Reading a nanobody interface, one mutant at a time

The surface this nanobody covers is mostly a set of strands, bordered by helices and loops, on an FeS cluster biogenesis domain-containing protein from unclassified Bacillota. Every structure and binding outcome here is a computed prediction, with no affinity measurement behind it.

Target sequence: MRITDNAKIVLQKVMLENERDCLWVGLQETCCGTSISVALAIAAEDDKVIEINGVPVIMQLEAVERADSIEIDEKDGQLFFNDTQAADCANCSH

Starting nanobody: QVQLVESGGGLVQVGGSLRLSCVVSGSSFDTEDIGWYRQAPGKRREMVADINSDGDTLYAGSVKGRFTISRDNAKKTSYLQMNNVKPEDTGVYYCRLGNNIGYWGQGTQVTVSS

Predicted starting complex, target first:
């Protein structure tokens, strides 16, 4: 997983403003199957926190390989990530 | 400051009902997807239900027909109505706000007992 320098700046600000101290990166089950999930979180006592471009990350073990194709970036002050390997599920829309 | 507060968890008997609430502050709520997820010990956090800004709903197959997600944009609140609960519904229930990078709540424990 990569975090751009611009995303790092926004992440640090957003984490501080929202009393969160890390990114959570994991797999979650959806109706379309397993997909990558990224969210702001508070690290628990037993969480293993790694650093990516100076950002604390809780990387779930099962997400490590899947996360290699993920880049966290920002546009106009808004954080986002792209995941081109997401499960194809045309009938699992909102 | 974005804050998500889950409530309504507790002990419920098999076949019973429980209603969870997630109150959101510090966001524009009405333009974001909101969902309910659950995590049993040693398992992944799994989607239970999701509702988008247009009110379209999505459910995990294991809960379809038993659980109902709703949202009240005026109160910045999402509800999860859990009916006919089963032992496999036991876990910590989290709300998640966001279309791409999201925010987790701290969770509320649901325990289904016989």
């Amino acid at each position: 997983m990569r975090i751009t320098d611009n995303a790092k700046i926004v992440l640090q600000k957003v984490m501080l403003e929202n009393e969160r101290d890390c990114l959570w990166v994991g797999l979650q089950e959806t109706c379309c199957g397993t997909s990558i999930s990224v969210a702001l979180a508070i690290a628990a006592e037993d969480d293993k926190v790694i650093e990516i471009n100076g950002v604390p990350v809780i990387m779930q073990l099962e997400a490590v390989e899947r996360a290699d194709s993920i880049e966290i970036d920002e546009k106009d002050g808004q954080l986002f990530f792209n995941d081109t390997q997401a499960a194809d599920c045309a009938n699992c829309s909102h | 400051q974005v804050q998500l507060v889950e409530s309504g968890g507790g002990l419920v008997q098999v076949g019973g009902s429980l209603r969870l609430s997630c109150v959101v502050s510090g966001s524009s709520f009405d333009t974001e997807d909101i969902g309910w997820y659950r995590q049993a010990p040693g398992k992944r956090r799994e989607m239970v239900a999701d509702i988008n800004s247009d009110g379209d709903t999505l459910y995990a197959g294991s809960v379809k027909g038993r659980f109902t997600i709703s949202r009240d944009n005026a109160k910045k609140t999402s509800y999860l109505q859990m009916n006919n609960v089963k032992p496999e519904d036991t876990g910590v229930y989290y709300c998640r706000l966001g279309n791409n990078i999201g925010y987790w709540g701290q969770g509320t424990q649901v325990t289904v007992s016989s």

Numbering runs sequentially along each chain, without an antibody scheme. Mutations are always in the binder, and each mutant is compared with the baseline, the best design so far, which changes only where stated.

What does Leu58Ser + Ile101Tyr do? Leu58, in CDR2, rests on target Cys31, and Ile101, in CDR3, lies against target Val38, Leu79, Phe80 and Phe81.

Prediction: Computed binding goes down sharply, and no reliable pose emerges. Tyrosine may be too bulky for that hydrophobic patch, though shrinking Leu58 could also matter.

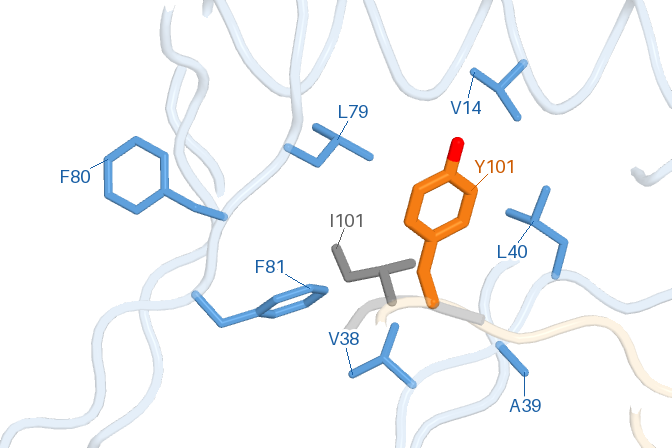
Ile101Tyr near target Val38, Leu79, Phe80 and Phe81, with the old side chain gray, the new one orange and target residues blue. These views use one predicted model apiece and draw its polar contacts as dashes; a bond that most other predictions lack is treated as absent in the text.

How does Asn52Asp + Asn100Ser fare? Asn52, in CDR2, grazes target His94. Asn100, in CDR3, contacts target Phe80 and Phe81 and hydrogen bonds to the latter's backbone.

Prediction: This mutant is predicted to bind more weakly. Asp52 has no lasting contact, and Ser100 keeps only the packing against Phe81, perhaps being too short for the hydrogen bond.

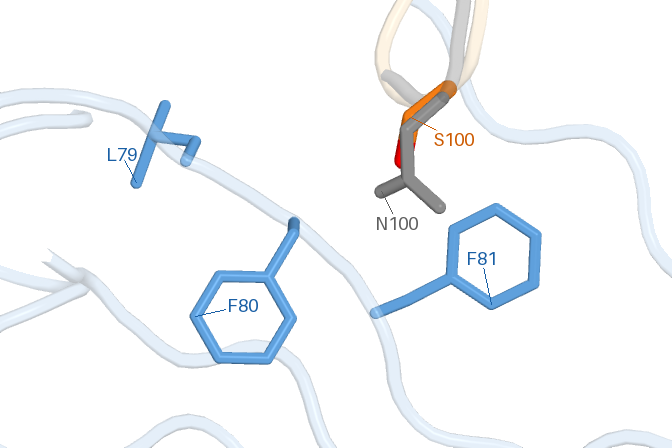
Asn100Ser beside target Leu79, Phe80 and Phe81.

What about Asn52Gly + Asn100Glu, replacing the same asparagines near target His94 and Phe81?

Prediction: Computed binding goes up, and this becomes the baseline. Gly52 makes no steady contact, while Glu100 preserves the packing and hydrogen bond. Binder framework residues Arg44 and Arg45 now engage target Glu29, although binder Tyr37 and Trp104 lose hydrogen bonds. Neither mutation can be credited alone.

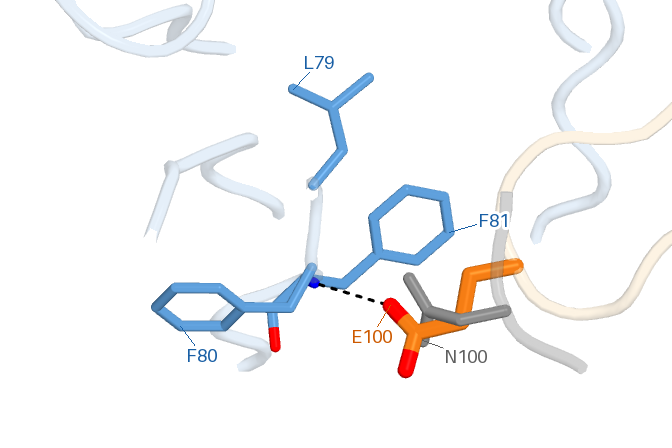
Asn100Glu beside target Leu79, Phe80 and Phe81.

What follows from Glu100Lys + Tyr103Arg? Glu100 bonds to the backbone of target Phe81. Tyr103, in CDR3, hydrogen bonds to target Asn18 and leans on it, Arg20 and Leu40.

Prediction: Much weaker binding is expected. Lys100 merely brushes target Val38, and Arg103 hardly reaches Asn18 and Leu40. Lysine cannot accept a hydrogen bond as glutamate can, and arginine may be repelled by Arg20.

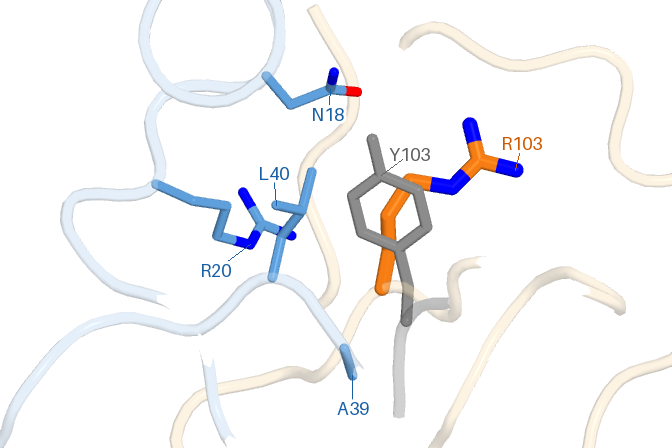
Tyr103Arg near target Asn18, Arg20 and Leu40.

How does Leu58Met + Tyr103Gly compare? Leu58 now touches target Cys92 and Ser93, while Tyr103 spans target Asn18, Arg20 and Leu40.

Prediction: Computed binding goes down steeply, leaving no trustworthy pose. Removing the aromatic ring seems the likelier cause, but methionine's share is unknown.

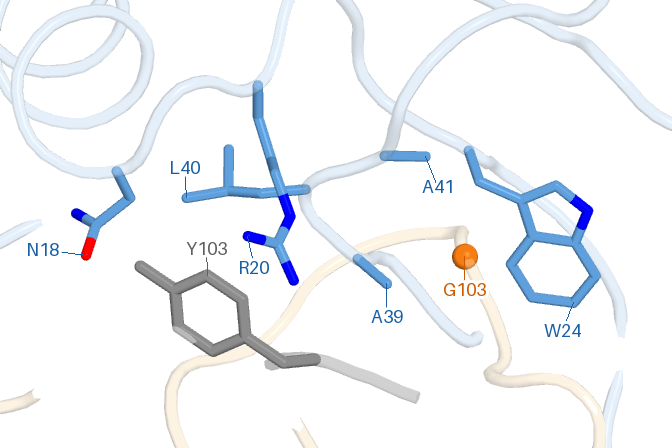
Tyr103Gly laid onto the baseline pose, near target Asn18, Arg20 and Leu40.

What happens with Gly26Tyr + Arg96Gln? Gly26, in CDR1, skims target Asn18. Arg96, in CDR3, hydrogen bonds to target Ser37 and the Val38 backbone.

Prediction: The pair is predicted to bind far more weakly, with no settled pose. Glutamine may fall short of those partners, or tyrosine may crowd the space by Asn18.

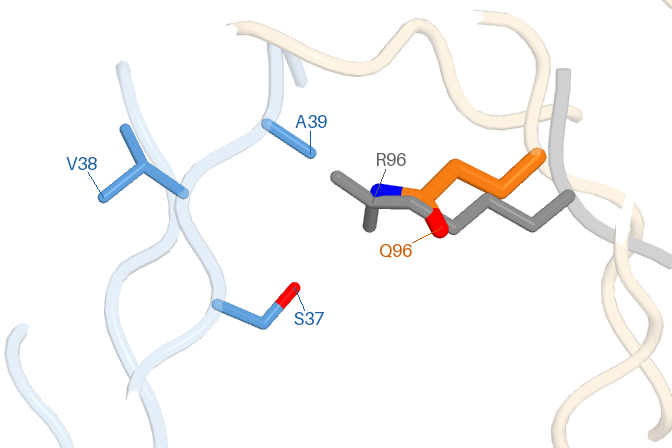
Arg96Gln beside target Ser37, Val38 and Ala39.

What does Ile101Leu do alone? Ile101 currently sits among target Val38, Leu40, Leu79 and Phe81.

Prediction: Computed binding goes down. Leu101 touches Val38, Ala39 and Leu40 but loses Leu79 and Phe81. The two side chains are isomers, so the patch appears to read shape as well as hydrophobicity.

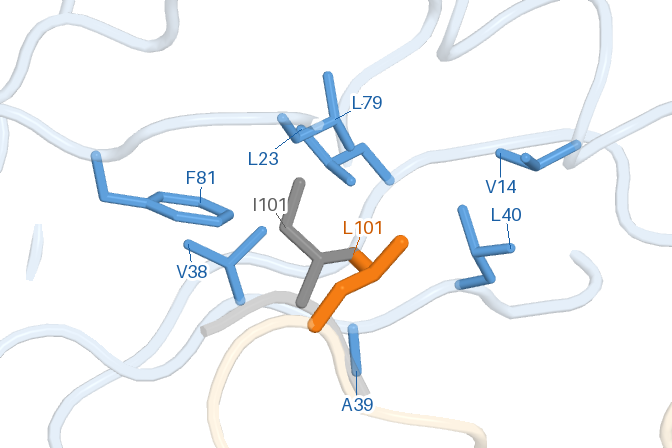
Ile101Leu among target Val38, Leu40, Leu79 and Phe81.

And Glu100Asp? The glutamate lies against target Phe80 and Phe81, bonding to the Phe81 backbone.

Prediction: This mutant is predicted to bind more tightly and becomes the baseline. Asp100 makes the same contacts, and binder Val2 regains a backbone hydrogen bond to target Asn18, while binder Ile101 loses some packing. The shorter acid may give up less flexibility in making its bond.

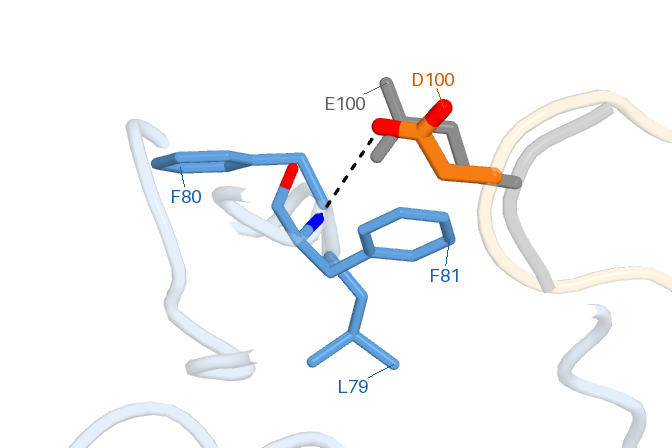
Glu100Asp beside target Leu79, Phe80 and Phe81.

Where does Asp100Met + Gly102Arg lead? Asp100 bonds to target Phe81, and Gly102, in CDR3, pairs backbone to backbone with target Val38 and Leu40.

Prediction: Computed binding goes down a long way, and the pose is uncertain. Methionine gives up the carboxylate, and arginine may obstruct the strand pairing.

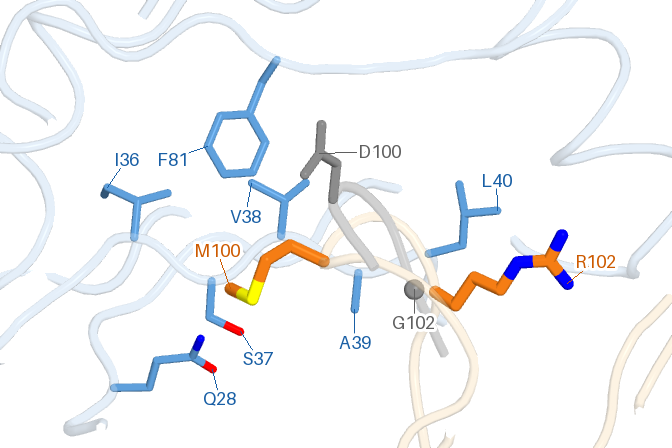
Asp100Met + Gly102Arg laid onto the baseline pose, near target Val38, Leu40 and Phe81.

What comes of Asp56Leu + Thr57Asn in CDR2? Asp56 grazes target His94, to which Thr57 makes a backbone hydrogen bond.

Prediction: Far weaker binding is predicted. Leu56 still only grazes His94, and Asn57 has no steady contact. Binder Arg44 and Arg45 let go of target Glu29 and touch other residues, suggesting that the binder shifts.

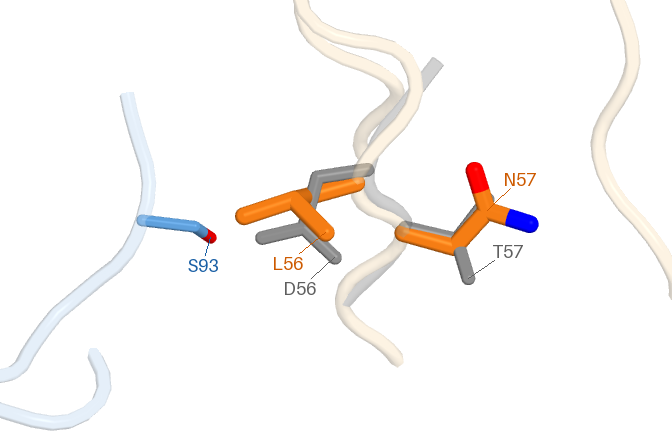
Asp56Leu + Thr57Asn near target Ser93, with the old binder laid onto the new pose.

How does Ile101Asn behave? Ile101 here nestles against target Val38, Ile72 and Leu79.

Prediction: Computed binding goes down heavily, with no dependable pose. A polar amide probably pays to shed its water and finds little to bond with among these hydrocarbon side chains.

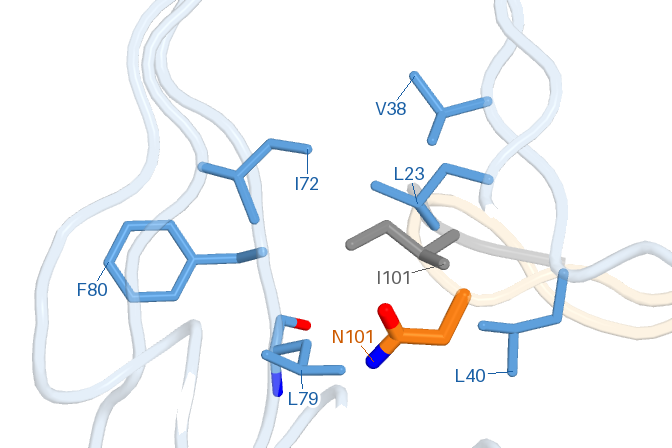
Ile101Asn laid onto the baseline pose, among target Val38, Ile72 and Leu79.

What is the effect of Leu58Glu + Gly98Lys? Leu58 rests on target Cys92, while Gly98, in CDR3, has no regular partner.

Prediction: The mutant is predicted to bind much more weakly, and its placement is unclear. A charge may suit the cysteine contact poorly, or losing glycine may strain CDR3.

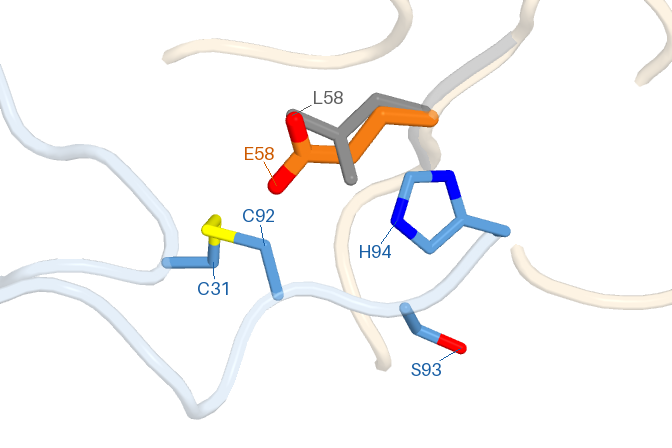
Leu58Glu laid onto the baseline pose, near target Cys31, Cys92, Ser93 and His94.

What about Asp100Phe + Ile101Met? Asp100 meets target Phe80 and Phe81, and Ile101 meets target Val38, Ile72 and Leu79.

Prediction: Computed binding goes down sharply, without a convincing pose. Both new residues are hydrophobic, but that apparently cannot replace a hydrogen bond acceptor and a branched shape.

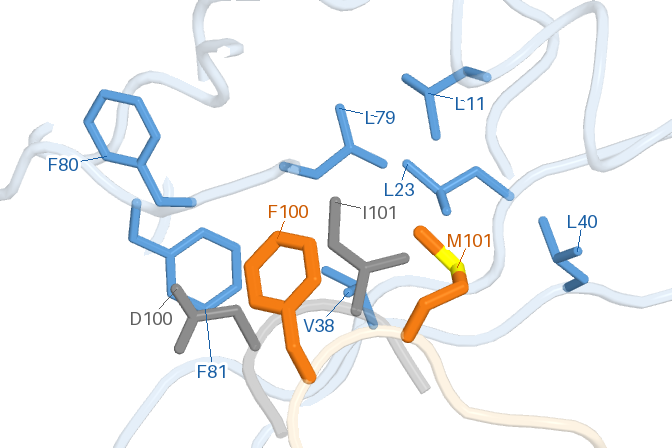
Asp100Phe + Ile101Met near target Val38, Leu79, Phe80 and Phe81.

How does Asn99Gln + Gly102Thr turn out? Asn99, in CDR3, has no stable contact, and Gly102 pairs with the backbone of target Val38 and Leu40.

Prediction: Computed binding goes up, making this the baseline. Gln99 stays unengaged, while Thr102 keeps the pairing and adds a side-chain hydrogen bond to the Val38 backbone. Binder Arg96 loses its hydrogen bonds, so they seem dispensable here. The threonine hydroxyl is a plausible source of the gain, though two residues changed.

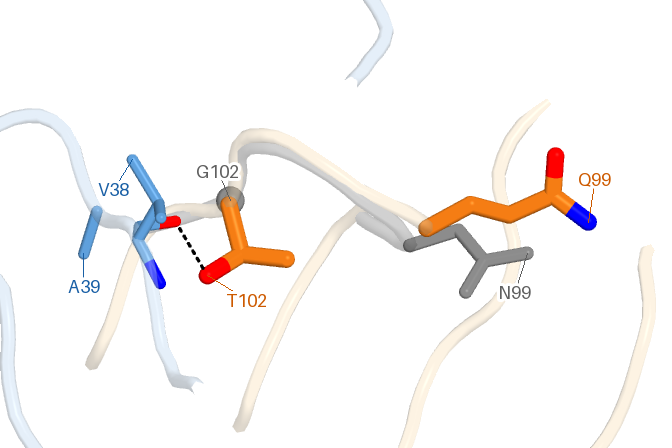
Asn99Gln + Gly102Thr near target Val38 and Ala39.

What does Thr102Ile do? Thr102 holds target Val38 and Leu40 through its backbone, and Val38 through its hydroxyl too.

Prediction: It is predicted to bind far more weakly. Ile102 retains the pairing and touches target Ala39, but the side-chain hydrogen bond is gone. Since both residues are beta-branched, the lost hydroxyl or the added bulk is probably responsible.

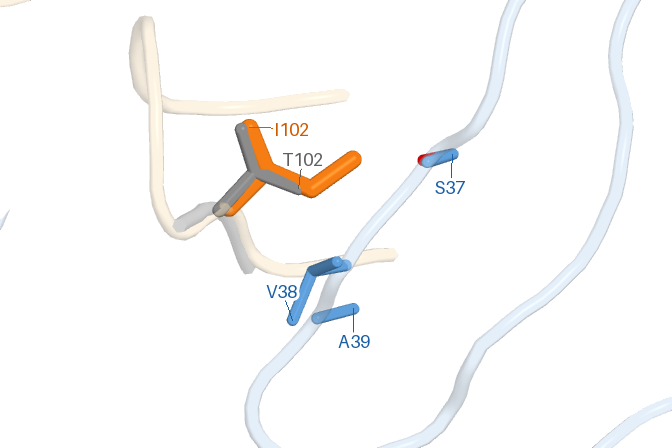
Thr102Ile beside target Ser37, Val38 and Ala39.

What happens with Asp56Tyr, where the aspartate only brushes target His94?

Prediction: Computed binding stays about level, and the baseline keeps Asp56. Tyr56 stacks up against His94 and hydrogen bonds to it, but contacts with this terminal, probably mobile residue may be worth little.

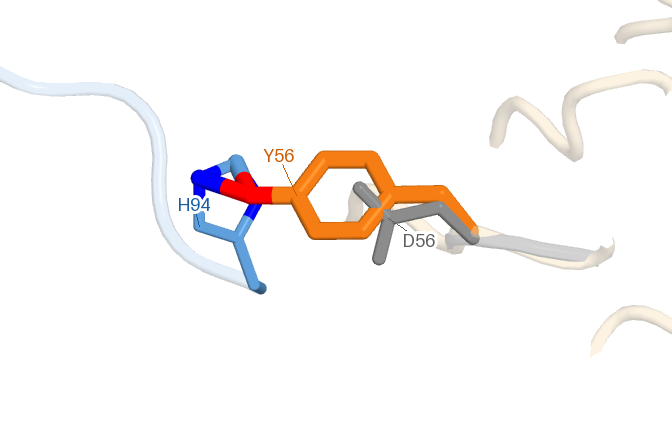
Asp56Tyr beside target His94.

How does Ile101Leu fare on this baseline, where Ile101 contacts target Val38, Leu40 and Ile72?

Prediction: Computed binding goes down steeply, and no credible pose remains. The penalty is larger than before, perhaps because Thr102 leaves the loop less freedom to adjust.

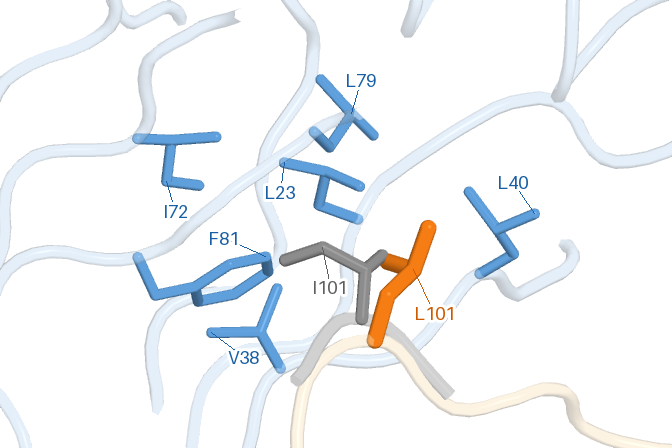
Ile101Leu among target Val38, Leu40, Ile72 and Leu79.

What results from Arg96Ser + Thr102Met? Arg96 now only skims target Gln28, and Thr102 bonds to target Val38 and Leu40.

Prediction: The pair is predicted to bind more weakly. Ser96 has no lasting contact, and Met102 keeps only the backbone pairing, again suggesting a role for the hydroxyl.

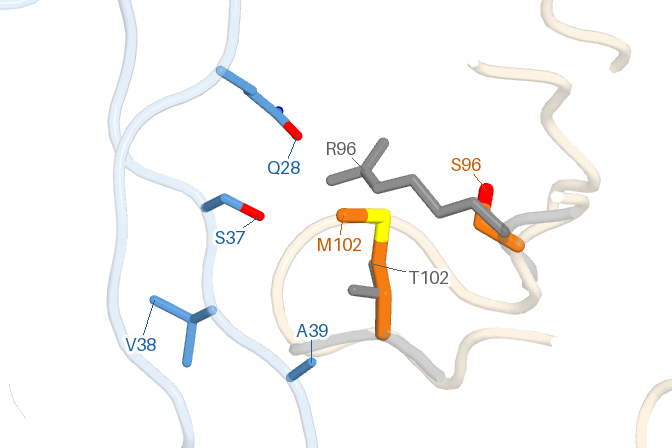
Arg96Ser + Thr102Met near target Gln28, Ser37, Val38 and Ala39.

The best design overall carries Asn52Gly + Asn99Gln + Asn100Asp + Gly102Thr. It is predicted to bind far more tightly than the start, with a confidently modelled interface.

Final nanobody: QVQLVESGGGLVQVGGSLRLSCVVSGSSFDTEDIGWYRQAPGKRREMVADIGSDGDTLYAGSVKGRFTISRDNAKKTSYLQMNNVKPEDTGVYYCRLGQDITYWGQGTQVTVSS

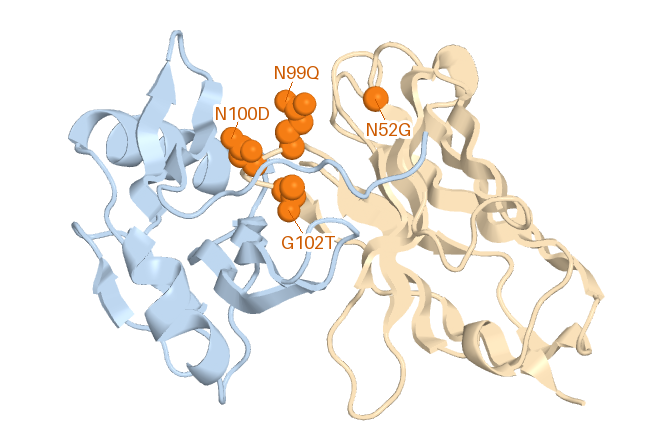
The final complex, with the target pale blue, the binder pale orange and side chains that differ from the start as orange spheres.

Against this target, the predictions favor a CDR3 that pairs with the strand carrying target Val38 and Leu40. At binder position 100 they favor a short acid that bonds to the target Phe81 backbone, and at 101 isoleucine for the hydrophobic patch. Position 102 suits threonine, whose hydroxyl reaches the Val38 backbone, and 103 suits tyrosine lying across target Asn18, Arg20 and Leu40. Binder Arg44, Arg45 and Met47 add support at target Glu29, as does binder Leu58 by the target's cysteines.

The predictions argue against leucine or asparagine at 101 and isoleucine at 102. Less certainly, because those mutations came in pairs, they discourage basic or hydrophobic residues at 100, long side chains at 102, and replacing Leu58 or Tyr103.